Side-chain substitutions in a minibinder against a Eubacteriales transcriptional regulator

Target sequence: MKHNEQSQQTKQALSEALKAMMKKKPLNKITVRELVEDCGVNRKTFYYHFEDIFSLLKWTLDQEAMCMFGKYDLVSQRRDAVDFALDYISSNHDILHNIVHSIGRSELSRYFYNDIYEPIHKLVCEAVKKHSVTAEDSYQVFLSRFLTEAIAGILLDCIERDMGDRKKLAEYIAATITGAILGSLGVSK

Starting binder sequence: GEEAEFRRVLRPVLALARREGRRRRRFRNPIRRTFYLYRLFYRYLRRNGYGYREIDRLMDLLEDRYQ

The predicted pose of the binder on its target:
Amino acid sequence: MKHNEQSQQTKQALSEALKAMMKKKPLNKITVRELVEDCGVNRKTFYYHFEDIFSLLKWTLDQEAMCMFGKYDLVSQRRDAVDFALDYISSNHDILHNIVHSIGRSELSRYFYNDIYEPIHKLVCEAVKKHSVTAEDSYQVFLSRFLTEAIAGILLDCIERDMGDRKKLAEYIAATITGAILGSLGVSK
Amino acid sequence: GEEAEFRRVLRPVLALARREGRRRRRFRNPIRRTFYLYRLFYRYLRRNGYGYREIDRLMDLLEDRYQ
């Protein structure tokens, strides 16, 4: 639909303008006036699409989450998925750092929680099936939540600090996920 | 003038923002409170028959004040 494509193009343009400005200054210094001027639109157009700059930020984070978590299947391509997430954080460090300092770790973590939890829970469930393990559903959920909190914390630390050797960190994360799941389920190896 | 009109609009909008903020305990973040104020101010102007050029001028004053 042509209207739908133009609406999406406008949202994307506003999102790209927001990201570009966040590389230069804190979120609280960004105004609707300068966003619409940069995009060649007006305040009416902005408020037609978004209630405020925070709504635009949330839309932007949805698009970025799809980019960050959607490329690789964690069940079959675990190392590649972790590598891609860390590469994404490194490539977008200025923007992500601005976001964390603007809305805080807790709010950002809550926003991405399900994007981490769902694939981890799938991994846990697949490990139960693959190894024919008897594990209560409540324990599978607990293990999934435990790992999700740990991974979210590590990713937030990567956003706020230098992550060091990115490839080695990815190796540690992938190996730890695997070892923790198998060990917690009582599976050898 | 424009400054007087700005103050006349700002007073009731701030009162509304305080009332809504008390109901929505999630506005502890000052950046979120400021963006909410911009939204309320814009909506107030739209509901009260302001033209878009006039809205832009008053919104500029608001954004300059709270930037």

The site on the target was largely helical. It included a hydrophobic patch (Leu27, Ile53, Phe54), the aromatic Tyr47, basic side chains (Arg33, Arg43, Lys44) and acidic ones (Glu51, Asp52, Glu107). The 67-residue binder met it mainly with its second and third helices. Nothing was assayed, and all structures and effects on binding were model predictions. Each design was compared with the parent sequence, meaning the best found up to that point.

1. The first substitution was Tyr42→Asn, in the binder's second helix, where the ring had rested against target Tyr47. Predicted target engagement was reduced. Asparagine still reached Tyr47, but a small amide probably replaced the broad aromatic contact poorly.

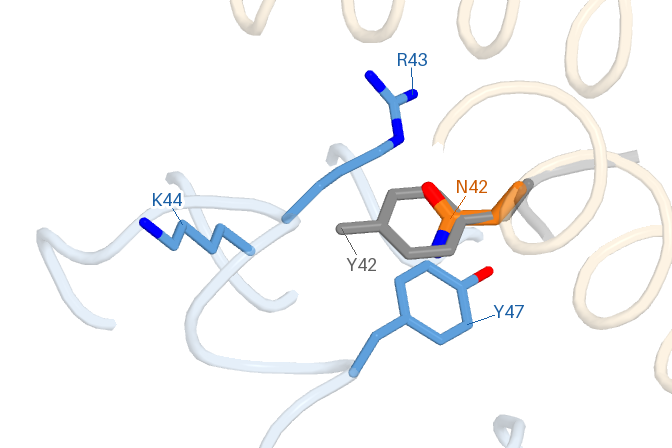
Tyr42→Asn with target Arg43, Lys44 and Tyr47; in close-ups the old side chain is gray, the new one orange and the target's residues blue. These views use one predicted model apiece and draw its polar contacts as dashes; the text goes by what most predictions agree on, which may be fewer bonds.

2. Tyr36→Leu, in the same helix, replaced a ring that only grazed target Asp52. The modelled interaction was essentially unaffected, and the parent sequence stayed. Leucine made no lasting contact, suggesting that the original one had contributed little.

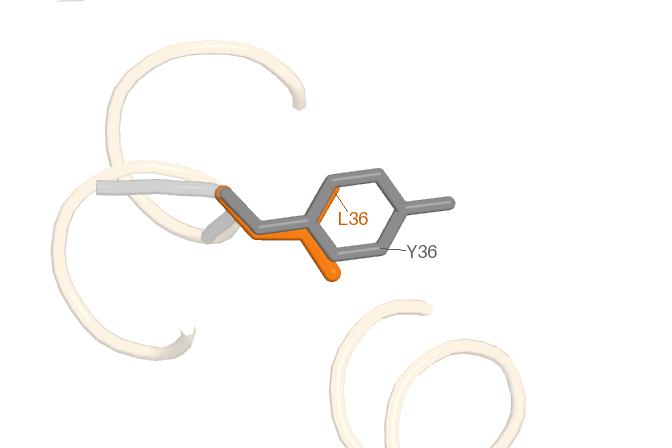
Tyr36→Leu, with no target residue near enough to be drawn.

3. Ile31→Val shortened a second-helix side chain lying against target Leu27, Asn28 and Ser102. The change increased predicted affinity, and this design became the parent sequence. Valine kept Leu27 and Asn28 but left Ser102, while binder Arg39 gained a salt bridge to target Asp52. The smaller branched residue may have let the helix settle more comfortably.

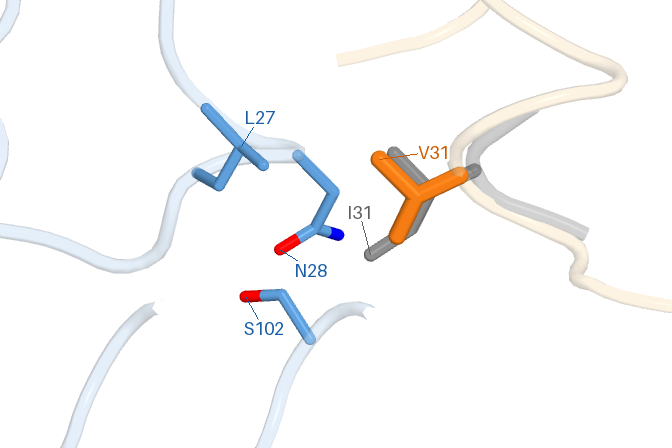
Ile31→Val with target Leu27, Asn28 and Ser102.

4. Met59→Gln, in the third helix, altered a residue lying along target Arg43. All told, the variant was predicted to bind much like the parent sequence and was not kept. Glutamine maintained the contact, which apparently did not require methionine.

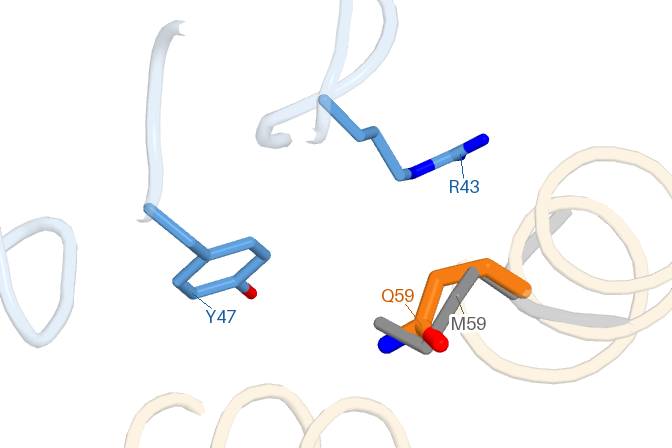
Met59→Gln with target Arg43 and Tyr47.

5. Glu63→Lys reversed the charge of a third-helix residue that touched target Thr31, hydrogen-bonded to the Arg33 backbone and formed a salt bridge with Arg43. Computed engagement fell sharply. The model could not place the binder reliably, so no new contacts could be assigned. A cation between two target arginines had probably turned attraction into repulsion.

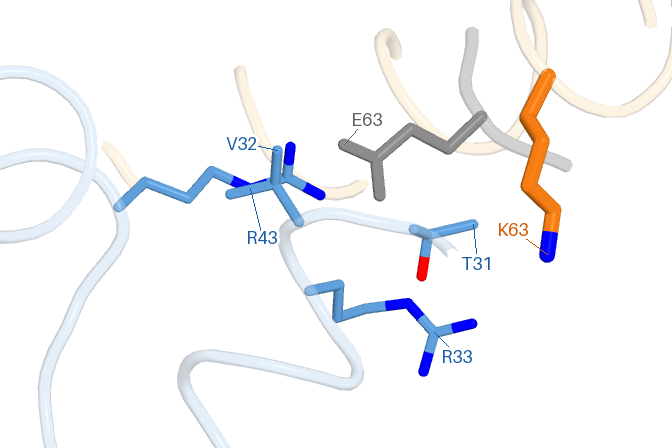
Glu63→Lys with target Thr31, Val32, Arg33 and Arg43.

6. Tyr42→Glu/Asp60→Glu changed both the ring beside target Tyr47 and a third-helix acid that bridged target Arg33 and Arg43. The predicted interaction suffered severely. Binder Glu42 still touched Tyr47, and Glu60 lay against Arg33 without either salt bridge. The longer acid may have been misaligned, although loss of the ring could also have contributed.

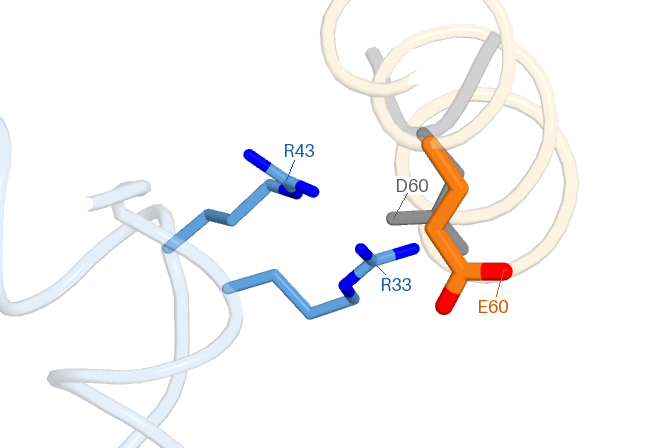
Asp60→Glu with target Arg33 and Arg43.

7. In Arg32→Phe/Tyr52→Glu, the second-helix arginine had contacted target Phe54 and paired with Glu107, and the third-helix tyrosine had leaned on target Lys44. The pair raised predicted affinity and was carried forward. Phe32 met target Phe54, Ile103 and Glu107, whereas Glu52 only brushed target Asn42 and Lys44. Binder loop residues Arg25 and Arg26 took over the pairing with Glu107. Added hydrophobic burial with the charge still satisfied was a plausible cause, but neither substitution was tested alone.

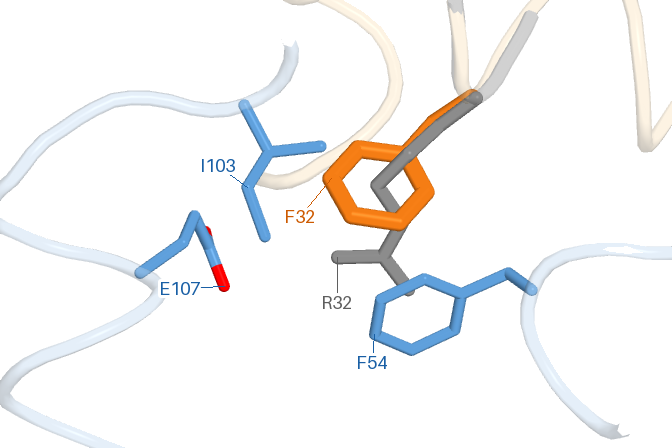
Arg32→Phe with target Phe54, Ile103 and Glu107.

8. Arg46→Tyr/Glu52→Asn replaced a second-helix arginine lying against the like-charged target Lys44, along with the glutamate that skimmed target Asn42 and Lys44. Overall, the variant was expected to bind more weakly. Tyr46 made no persistent contact, and Asn52 scarcely reached Lys44. Lost contact at position 46 or lost negative charge at 52 may have outweighed any relief of repulsion.

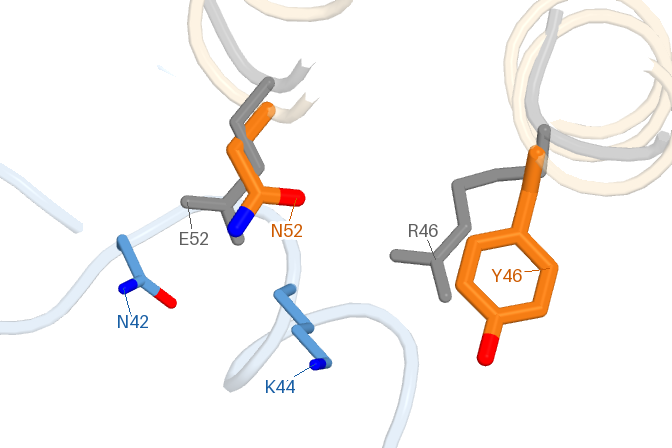
Arg46→Tyr/Glu52→Asn with target Asn42 and Lys44.

9. Arg39→Pro removed a second-helix salt bridge to target Glu51. Modelled engagement was reduced. Proline touched target Asp52 instead, and binder Arg25 and Arg26 lost their pairing with target Glu107. Lacking both a charge and a backbone NH, proline may have cost an ion pair and strained the helix.

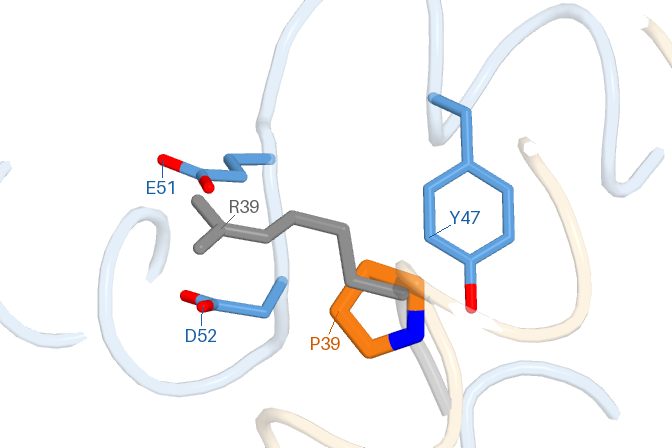
Arg39→Pro with target Tyr47, Glu51 and Asp52.

10. Glu63→Ala truncated the binder acid that touched target Thr31 and paired with Arg43. The computed interaction suffered greatly. Alanine held no steady contact. Because no positive charge had been introduced, the result suggested that the glutamate itself was valuable.

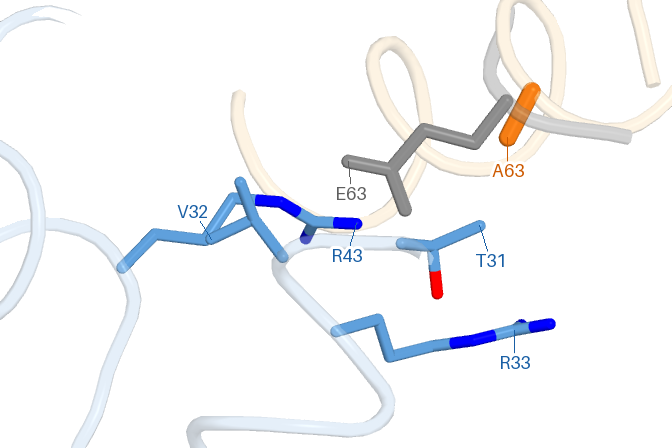
Glu63→Ala with target Thr31, Val32, Arg33 and Arg43.

11. Arg46→Lys exchanged the binder cation resting against target Lys44 for another. It did not appreciably alter predicted affinity and was not retained. The like charges stayed close, although their direct contact lapsed, so the guanidinium group seemed dispensable.

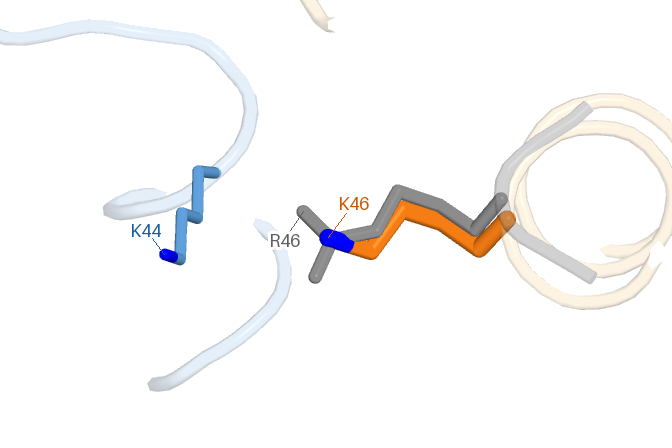
Arg46→Lys with target Lys44.

12. Arg25→Lys/Glu63→Ile altered a loop arginine that paired with target Glu107 and lay against Arg110, together with the acid serving target Thr31 and Arg43. The variant was predicted to bind far more weakly. Lys25 made no steady contact, and Ile63 kept only Thr31. Binder Asp56 also lost its backbone hydrogen bond with Arg43. Earlier results implicated the missing carboxylate, though a share for Lys25 could not be excluded.

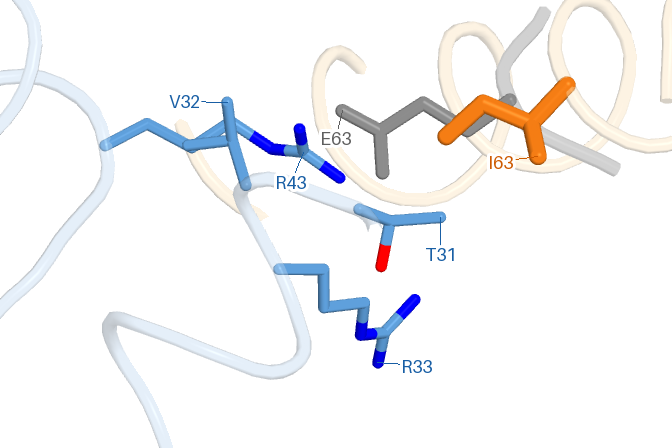
Glu63→Ile with target Thr31, Val32, Arg33 and Arg43.

13. Phe35→Trp enlarged a second-helix ring seated among target Leu27, Asp52, Ile53 and Phe54. Predicted engagement improved, giving a new parent sequence. Tryptophan kept those neighbours and extended to target Ile103, which binder Val31 now also touched. The larger indole probably filled the hydrophobic patch more completely, offsetting the loss of the bridge from binder Arg25 to target Glu107.

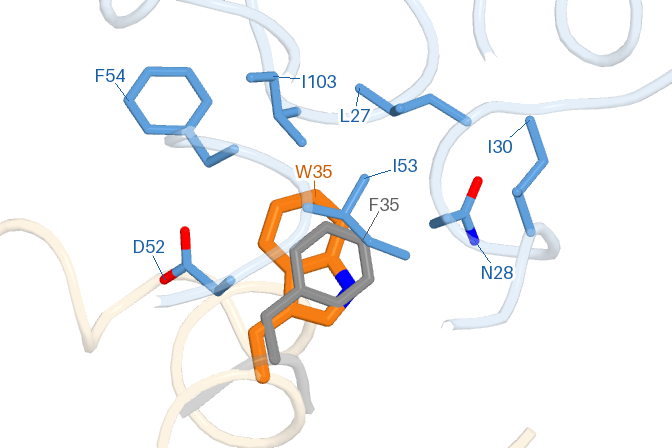
Phe35→Trp with target Leu27, Asn28, Ile30, Asp52, Ile53, Phe54 and Ile103.

14. Leu16→Glu placed a charge at a first-helix position with no regular target contact. The modelled interaction was about the same, and the substitution was not adopted. Glutamate likewise stayed clear of the interface.

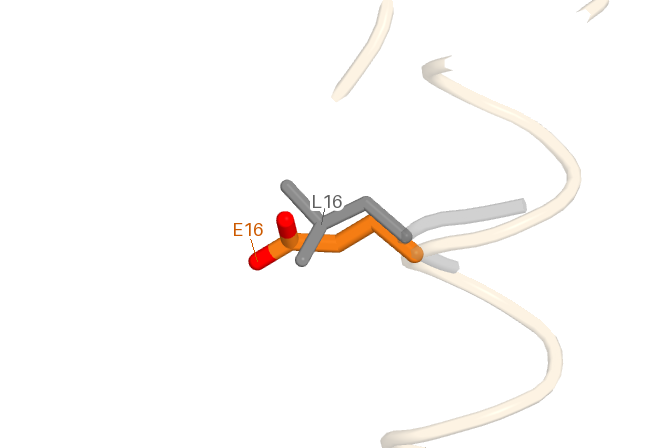
Leu16→Glu, with no target residue in drawing range.

15. Met59→Thr put a short, branched residue in place of the methionine alongside target Arg43. Expected affinity hardly changed, and the parent sequence stood. Threonine preserved the contact, as glutamine had, pointing to a tolerant position.

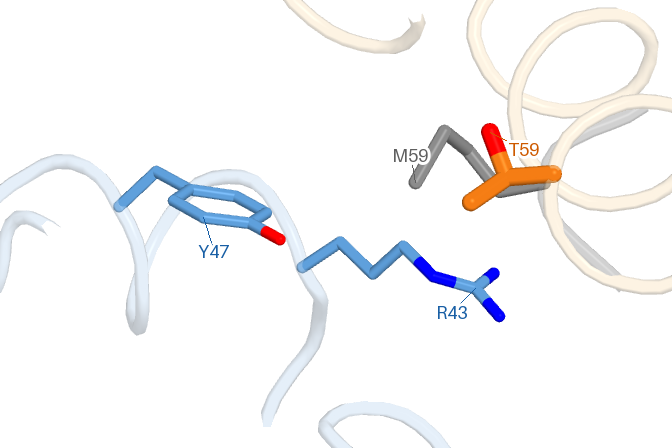
Met59→Thr with target Arg43 and Tyr47.

16. Arg25→Pro/Gln67→Val replaced the loop arginine near the like-charged target Arg110 and the terminal glutamine, which hydrogen-bonded with the target Lys29 backbone and touched Thr31. On balance, the variant was predicted to bind no differently and was set aside. Pro25 had no stable contact, and Val67 lay against Lys29 without hydrogen bonds. Either both positions mattered little or opposing effects cancelled.

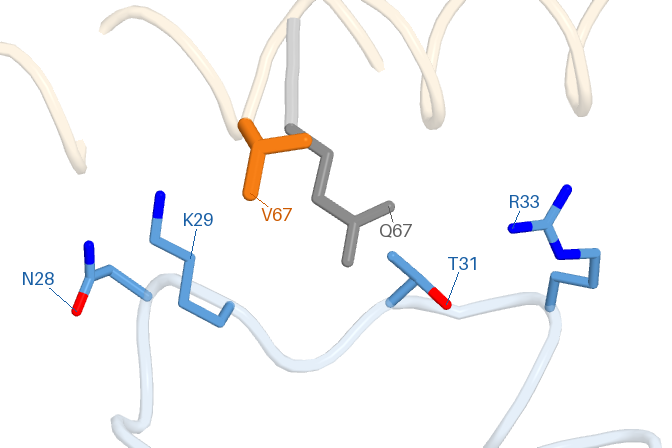
Gln67→Val with target Asn28, Lys29, Thr31 and Arg33.

17. Leu14→Gln changed another first-helix residue that made no sustained contact with the target. Computed engagement was comparable, so leucine remained. Glutamine also found no partner, consistent with a position outside the binding surface.

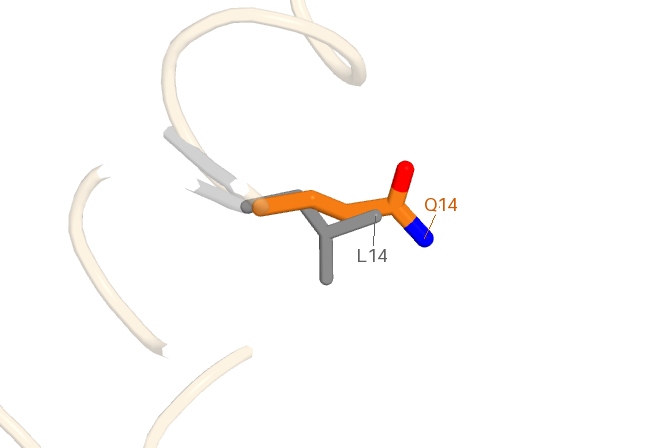
Leu14→Gln, with no target residue close enough to show.

18. Glu63→Ser put a small hydroxyl in place of the acid that met target Thr31 and Arg43. The predicted interaction suffered, though less than in the earlier designs altering this position. Serine only grazed Thr31, and the salt bridge from binder Asp64 to target Arg33 also disappeared. Polarity alone apparently could not replace the charge and reach of glutamate.

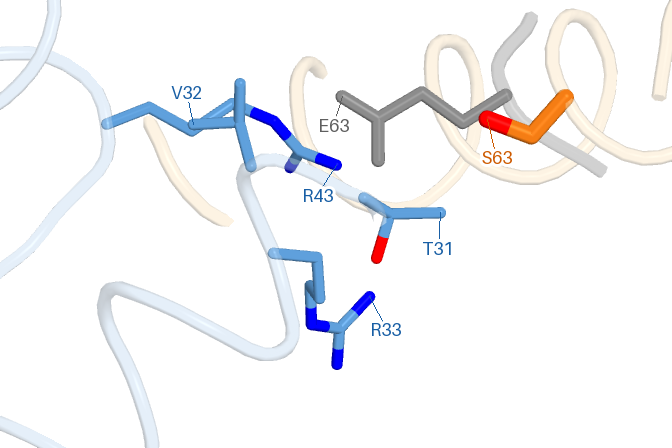
Glu63→Ser with target Thr31, Val32, Arg33 and Arg43.

The best design overall was design 13, carrying Ile31→Val/Arg32→Phe/Phe35→Trp/Tyr52→Glu. Its interface was modelled with confidence, and its predicted binding was far better than that of the starting binder.

Final binder sequence: GEEAEFRRVLRPVLALARREGRRRRRFRNPVFRTWYLYRLFYRYLRRNGYGEREIDRLMDLLEDRYQ

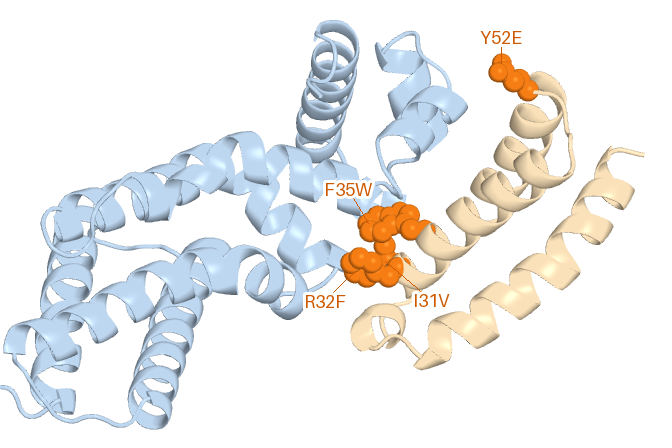
The final complex, with the target pale blue, the binder pale orange and side chains differing from the start as orange spheres.

The predictions favored a binder that covered the target's hydrophobic patch with its second helix and met the target's arginines with acids on its third. On the hydrophobic side, they preferred a compact valine at binder position 31 and a large tryptophan at 35, against target Leu27, Ile53, Phe54 and Ile103. Phenylalanine at 32 extended this cluster, although it was assessed only together with glutamate at 52. Binder Tyr42 suited target Tyr47, and binder Arg39 and Arg26 supplied countercharges for target Glu51 and Glu107.

On the basic side, the clearest preference was for glutamate at binder position 63, paired with target Arg43 and supported by binder Asp56, Asp60 and Asp64 around Arg43 and Arg33. Binder positions 14, 16, 36 and 59 tolerated the substitutions tried, and 46 accepted either arginine or lysine. The predictions argued against proline at 39, a small polar residue at 42, glutamates at 42 and 60 together and, above all, removing or reversing the negative charge at 63.